# Shaping a minibinder against fluoroacetyl-CoA thioesterase

The target is a bacterial fluoroacetyl-CoA thioesterase. The site combines a strand near its N-terminus with a neighbouring helix and the loop that follows it.

Target sequence: MEFNFKEGTSIFKEAKVTENDTALKMGSGDLEVYATPAMIALMENTAKSSVIHELPVGYTTVGIEMNVKHIKGSPVGANIKCSAILIKADGKKLFFDIEASDDEGPIGNGSHIRYVVNSDDFMKRIKI

Starting binder, 86 residues: GILEKIVREVEDMVRRRGLKVQSKIHGKKAQVLAYGDTKQEMEDAEAEAAEILSKYPEIKEVKFDKYLLRKDGKLNWPLFIVIILR

Backbone model:
């Protein structure tokens, strides 16, 4: 099956930091600040959304690599902005650049790779 | 069937708002995609879609996703709705 993704496609999403998104609550750290894994989850969701409507019904993408820097802390209540750009589509392999910021500026950036799969086939392979 | 009826009702609402809409149905799952020129148009459409969909006990799950999309130098405000039956 061939897919015709448009390189350069980008999307933008926003999120507000909740108490459940803190390192303290998630157990990734001891401080009540925006957790690195929570930022990464937003980044992955943003990349996933940028291509999902280009896929036939029954298809999705799965993440296979995330390489991220979290360079600034954000407090509970901060507004986080996240953007993802599809920089390359190589068959079923999709490469993204991702950036996140809060109201005071950049908080993180990275690269991400997703792979196109048939949802039923993928789930069948991970079940006995 | 019931999913086609539900999807048509959502599509008709979106079209009454002057927005483009398309949908795909496979089994118990439907995907509805609407496009507007502004964030407010999509938020208003989302709110009415949620009201319509809340009336159907046959629905197991509804997910909404909204975002700003830049593609081919054009900006769009997609509203993506996933409807799953019991």
């Amino acid at each position: 099956m061939e897919f015709n993704f448009k390189e350069g496609t980008s999307i933008f999403k926003e999120a507000k930091v909740t108490e459940n998104d803190t390192a303290l609550k998630m157990g990734s750290g001891d401080l009540e600040v925006y957790a690195t894994p929570a930022m990464i989850a937003l980044m992955e969701n943003t990349a996933k959304s940028s291509v999902i409507h280009e896929l036939p019904v029954g298809y999705t993408t799965v993440g296979i690599e995330m390489n991220v820097k979290h360079i600034k802390g954000s407090p509970v209540g901060a507004n986080i902005k996240c953007s993802a750009i599809l920089i390359k589509a190589d068959g079923k392999k999709l490469f993204f650049d991702i950036e996140a910021s809060d109201d005071e500026g950049p908080i993180g950036n990275g690269s991400h790779i997703r792979y196109v799969v048939n949802s039923d086939d993928f789930m069948k392979r991970i079940k006995i | 069937g019931i999913l086609e009826k539900i999807v048509r009702e959502v599509e008709d609402m979106v079209r009454r708002r002057g927005l483009k809409v398309q949908s795909k149905i496979h089994g118990k799952k439907a995907q509805v995609l609407a496009y507007g020129d502004t964030k407010q148009e999509m938020e208003d459409a989302e709110a009415e879609a949620a009201e319509i969909l809340s009336k159907y006990p046959e629905i197991k799950e509804v997910k909404f996703d909204k975002y700003l999309l830049r593609k081919d130098g054009k900006l769009n405000w997609p509203l993506f709705i996933v409807i799953i039956l019991r």

All structures and outcomes here come from computed predictions, and no affinity is measured. Each step makes substitutions in the binder, starting from the best design so far and compared with it.

## 1. Leu68→Arg/Asp72→Thr

Leu68 packs against target Phe12 and shares a backbone hydrogen bond with it, while Asp72 forms a salt bridge with target Lys6. The pair is predicted to be deleterious and is dropped. The variant cannot be placed reliably on the target; losing either the nonpolar packing or the charge pair could be responsible.

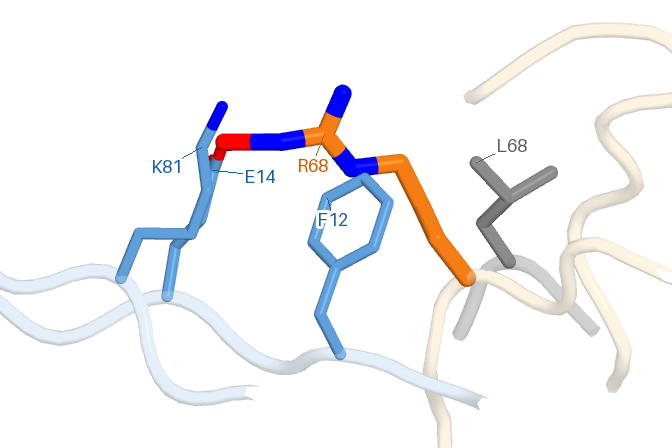
Leu68→Arg near target Phe12, Glu14 and Lys81, with the old side chain gray, the new one orange and target residues blue. Throughout, dashed lines are the polar contacts of just the one model drawn; the text follows the consensus of the predictions, so the two can differ.

## 2. Leu33→Tyr/Glu41→Gln

Leu33, on the binder's second strand, rests against target His53; Glu41, on its second helix, has no lasting target contact. The variant is superior by the score and is carried forward. Tyr33 still meets His53, and binder Leu69 gains target Ser50, although binder Asp72 loses its salt bridge. An aromatic ring may suit the histidine, but neither substitution can be credited separately.

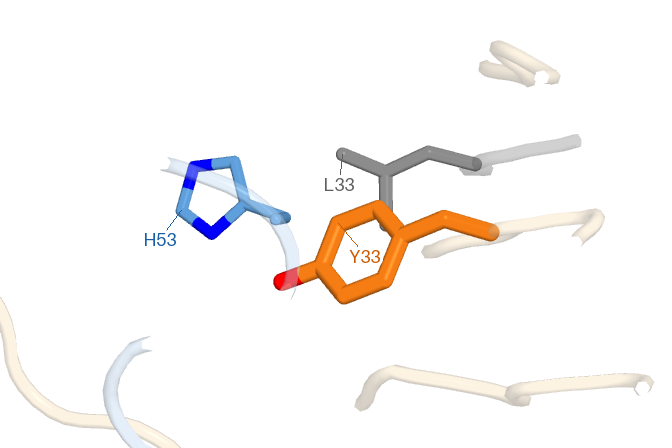
Leu33→Tyr beside target His53.

## 3. Lys24→Tyr/Asp65→Glu

Lys24, on the first strand, hydrogen-bonds to the backbone of target Leu55 and leans on Val57. Asp65 pairs with target Lys13. The change is predicted to be severely damaging and is discarded. No dependable binding arrangement emerges. A rigid ring may fit poorly against the target loop, though the longer acid could also contribute.

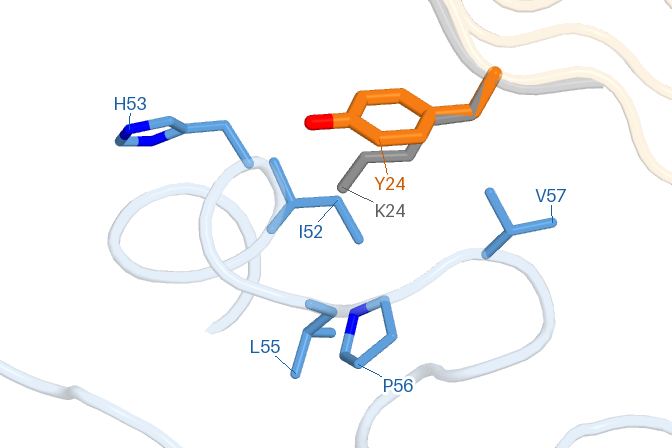
Lys24→Tyr, overlaid on the earlier pose, near target Leu55, Pro56 and Val57.

## 4. Phe80→Trp

Phe80, on the fourth strand, only grazes target Ile52. The substitution is predicted to be neutral and is not kept. Trp80 brushes target Lys48 and Ile52, apparently too lightly for its extra surface to matter.

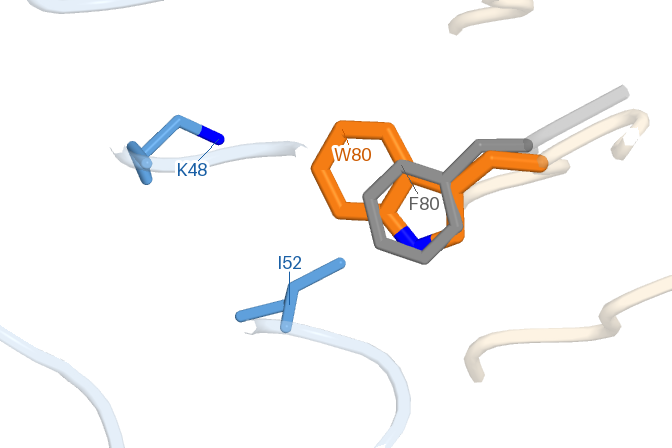
Phe80→Trp near target Lys48 and Ile52.

## 5. Tyr33→Ile/Tyr67→Phe

Tyr33 contacts target His53, and Tyr67, on the third strand, lies against target Ile11, Lys13 and Ser49. This variant is inferior by the score and is set aside. Both new residues keep those partners, but binder Lys24 and His26 lose hydrogen bonds to target Leu55 and Asp120, respectively. Either substitution may shift how the binder sits.

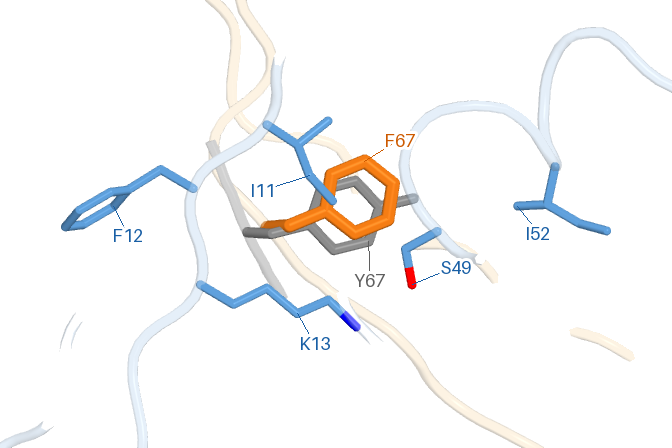
Tyr67→Phe among target Ile11, Lys13 and Ser49.

## 6. Gln22→Ser/Asp72→Glu

Gln22 has marginal contact with target His53, and Asp72 sits in a loop against target Lys6. The pair is predicted to be tolerated, leaving the best design so far unchanged. Both contacts persist, and binder Tyr35 gains a hydrogen bond to His53. Preserving polarity and charge probably keeps the effect small.

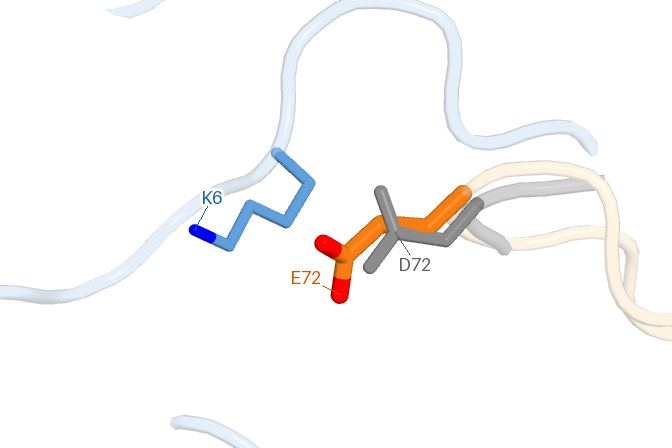
Asp72→Glu beside target Lys6.

## 7. Arg70→Leu/Lys71→Arg

Arg70 pairs its backbone with target Ser10; Lys71 touches target Lys6 and forms a salt bridge with Glu54. The substitutions are predicted to be deleterious, and neither is retained. Those interactions survive, and Arg71 also reaches target Asn4 and Thr9, while binder Leu69 loses target Ser50. The contacts do not clearly explain the decline.

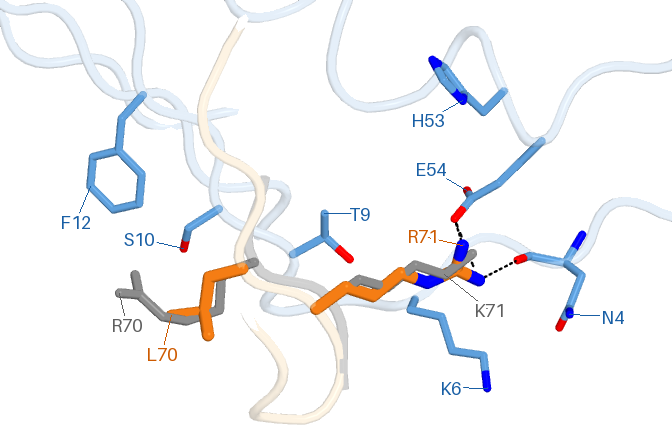
Arg70→Leu/Lys71→Arg near target Asn4, Lys6, Thr9, Ser10 and Glu54.

## 8. Lys24→Arg/Leu69→Asp

Lys24 engages target Leu55 and Val57, while Leu69 nestles against target Thr9, Ile11 and Ser50. The result is far inferior by the score and is rejected. Its position on the target is uncertain. Burying aspartate's charge where leucine packed would plausibly be costly, but arginine may also be a poor substitute at position 24.

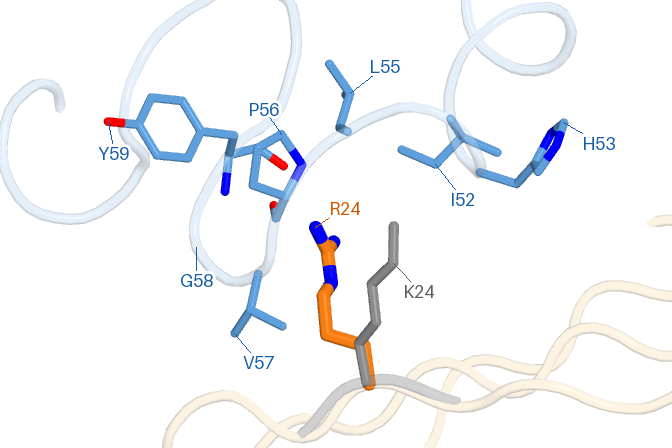
Lys24→Arg, overlaid on the earlier pose, near target Ile52, Leu55 and Val57.

## 9. Gln31→Thr/Tyr33→Leu

Gln31 has no persistent target partner, and Tyr33 meets target His53. The score is essentially level, so Gln31 and Tyr33 stay. Leu33 keeps the contact. Binder Tyr35, Asp65 and Tyr67 gain hydrogen bonds to the target helix while binder Leu69 loses packing, changes that may offset each other.

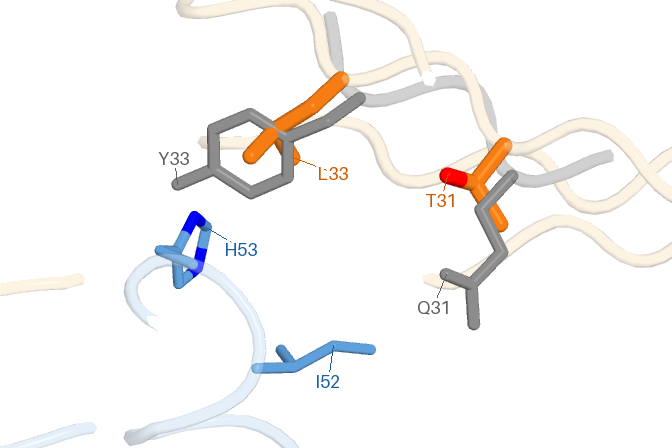
Gln31→Thr/Tyr33→Leu near target Ile52 and His53.

## 10. Arg70→Glu/Phe80→Trp

Arg70 makes its backbone bond to target Ser10, and Phe80 skims target Ile52. The combination is predicted to be damaging and is dropped. The modelled complex is too uncertain to show contacts. Because Trp80 alone is neutral in step 4, the charge reversal at position 70 is the likelier cause.

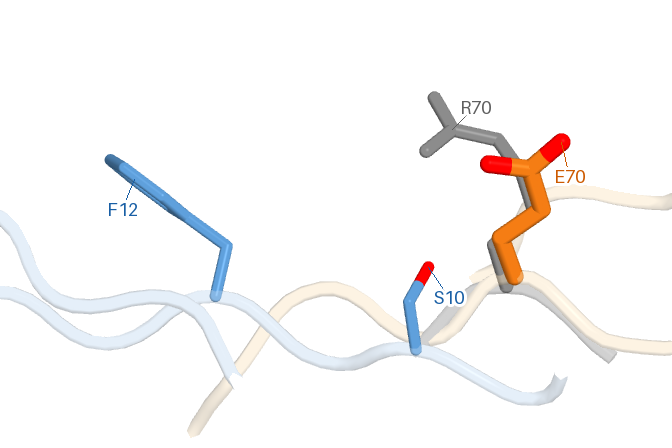
Arg70→Glu near target Ser10 and Phe12.

## 11. Tyr67→Trp

Tyr67 spans the target's strand and helix, touching Ile11, Lys13 and Ser49. The substitution is predicted to be strongly advantageous and gives the best design so far. Trp67 keeps these partners and adds target Ile52, while binder Asp72 regains its salt bridge with target Lys6. The larger indole ring probably fills the space between strand and helix more completely.

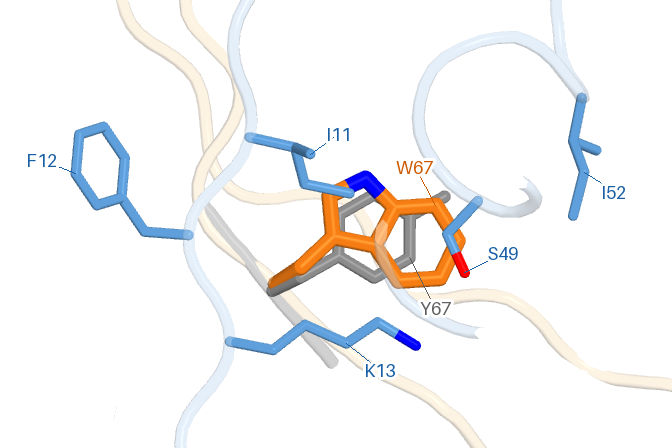
Tyr67→Trp among target Ile11, Lys13, Ser49 and Ile52.

## 12. Tyr33→Leu

Tyr33 now lies against both Ile52 and His53 of the target. Leucine is inferior by the score, so tyrosine remains. Leu33 reaches only His53, and binder Gln22 loses a hydrogen bond to that residue's backbone. Tyrosine's reach seems useful alongside Trp67, although step 9 suggests its value depends on the surrounding residues.

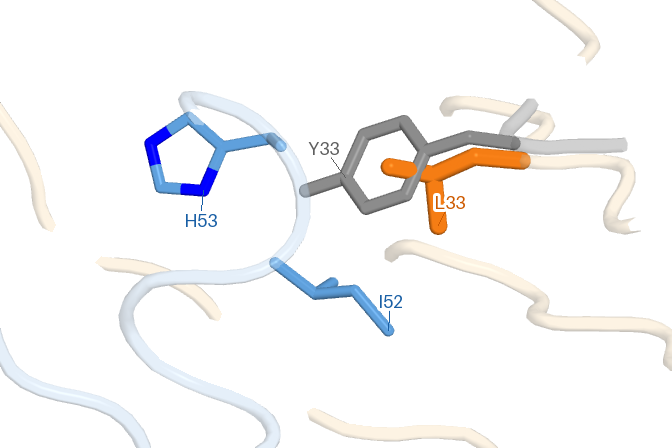
Tyr33→Leu beside target Ile52 and His53.

## 13. Lys24→Phe

Lys24 now hydrogen-bonds to the backbones of target Ile52 and Leu55 and touches Pro56 and Val57. Replacing it is predicted to be highly deleterious, and lysine stays. Phe24 retains only Val57. Lysine's amino group probably satisfies exposed carbonyl oxygens at the end of the target helix, which a phenyl ring cannot do.

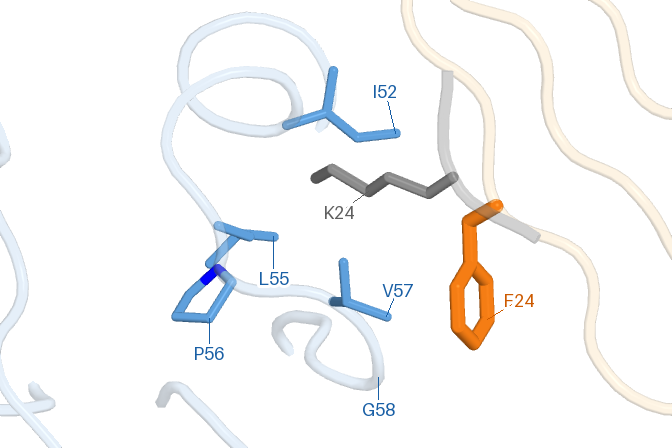
Lys24→Phe near target Ile52, Leu55, Pro56 and Val57.

## 14. Pro78→Trp

Pro78, on the fourth strand, makes no consistent target contact. The substitution is predicted to be neutral and is not adopted here. Trp78 reaches target His53 and binder His26 gains target Val57 and Gly58. These gains may be offset as binder Lys24 loses target Pro56 and binder Phe80 loses target Ile52.

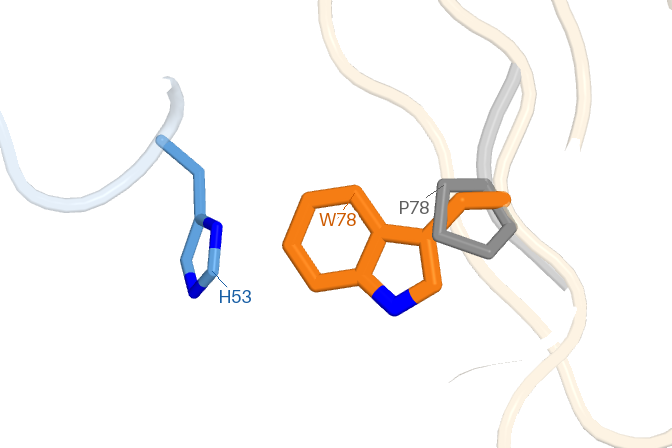
Pro78→Trp beside target His53.

## 15. Lys66→Thr/Arg70→Lys

Lys66, on the third strand, lightly touches target Lys13, and Arg70 pairs with target Ser10. The variant is inferior by the score and is discarded. Both contacts remain, and binder Lys39 gains a salt bridge with target Glu14, but binder Gln22 loses its bond to target His53. These mixed changes offer no clear explanation.

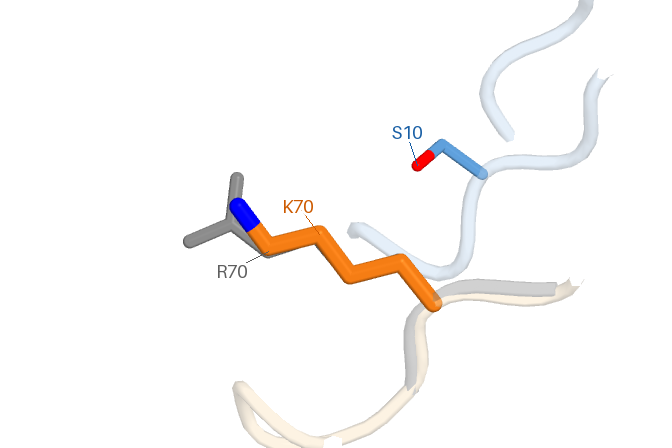
Arg70→Lys beside target Ser10.

## 16. Lys66→Arg/Pro78→Trp

Lys66 grazes target Lys13, while Pro78 lacks a regular target partner. Together the substitutions are predicted to be beneficial, and both are carried forward. Arg66 still only grazes Lys13, Trp78 meets target His53, and binder Lys39 pairs with target Glu14. Since Trp78 alone is neutral, Arg66 appears to contribute, by itself or in combination. The salt bridge is an incomplete explanation, as it also forms in step 15.

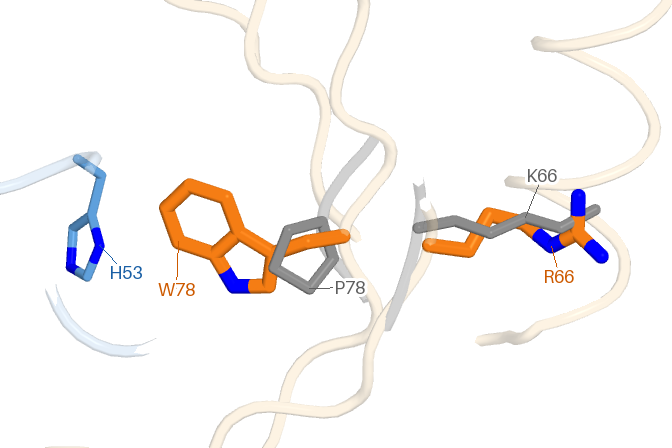
Lys66→Arg/Pro78→Trp with target His53.

## 17. Tyr33→Ala/Arg66→Phe

Tyr33 covers target Ile52 and His53, and Arg66 brushes target Lys13. The pair is predicted to be damaging and is not kept. Ala33 loses both partners, while Phe66 retains the faint contact. Lost packing against the helix is a plausible cause, though removing the arginine may matter too.

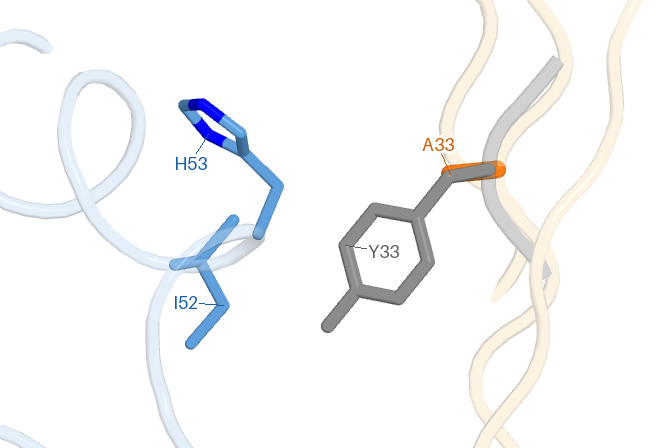
Tyr33→Ala near target Ile52 and His53.

## What this target wants from a binder

The best design overall comes from step 16 and carries Leu33→Tyr/Glu41→Gln/Lys66→Arg/Tyr67→Trp/Pro78→Trp. It is far superior to the start by the score, and its interface is predicted with confidence.

Final binder: GILEKIVREVEDMVRRRGLKVQSKIHGKKAQVYAYGDTKQQMEDAEAEAAEILSKYPEIKEVKFDRWLLRKDGKLNWWLFIVIILR

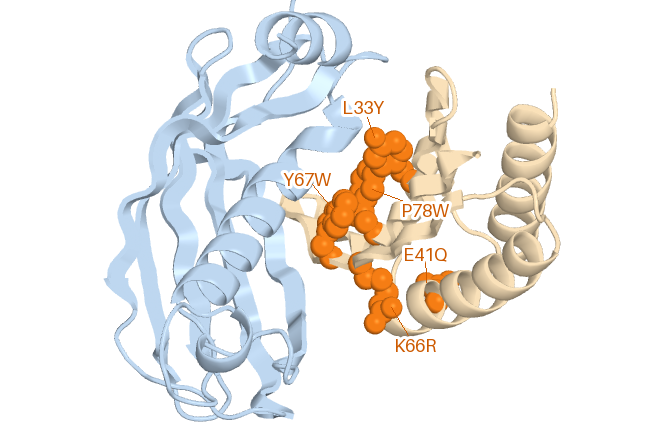
The final complex, with the target pale blue, the binder pale orange and side chains that differ from the start as orange spheres.

The predictions favor a binder strand that pairs with the target's strand, through backbone bonds from binder positions 68 and 70 to target Phe12 and Ser10. Along it, they favor tryptophan at 67, reaching from target Ile11 to Ile52, with nonpolar leucines retained at 68 and 69. At the end of the target helix, they favor lysine at binder position 24 to donate hydrogen bonds to the backbone, and tyrosine at 33 to cover target Ile52 and His53. Binder Arg66 and Trp78 are favored together.

Around this core, binder Lys39, Asp65, Lys71 and Asp72 form modelled salt bridges with target Glu14, Lys13, Glu54 and Lys6, respectively, though their individual worth is untested.

The predictions argue against an aromatic residue at binder position 24 and against shrinking Tyr33 once Trp67 is present. They also disfavor charges at 68 or 69 and replacements of Arg70, but that evidence comes only from paired substitutions.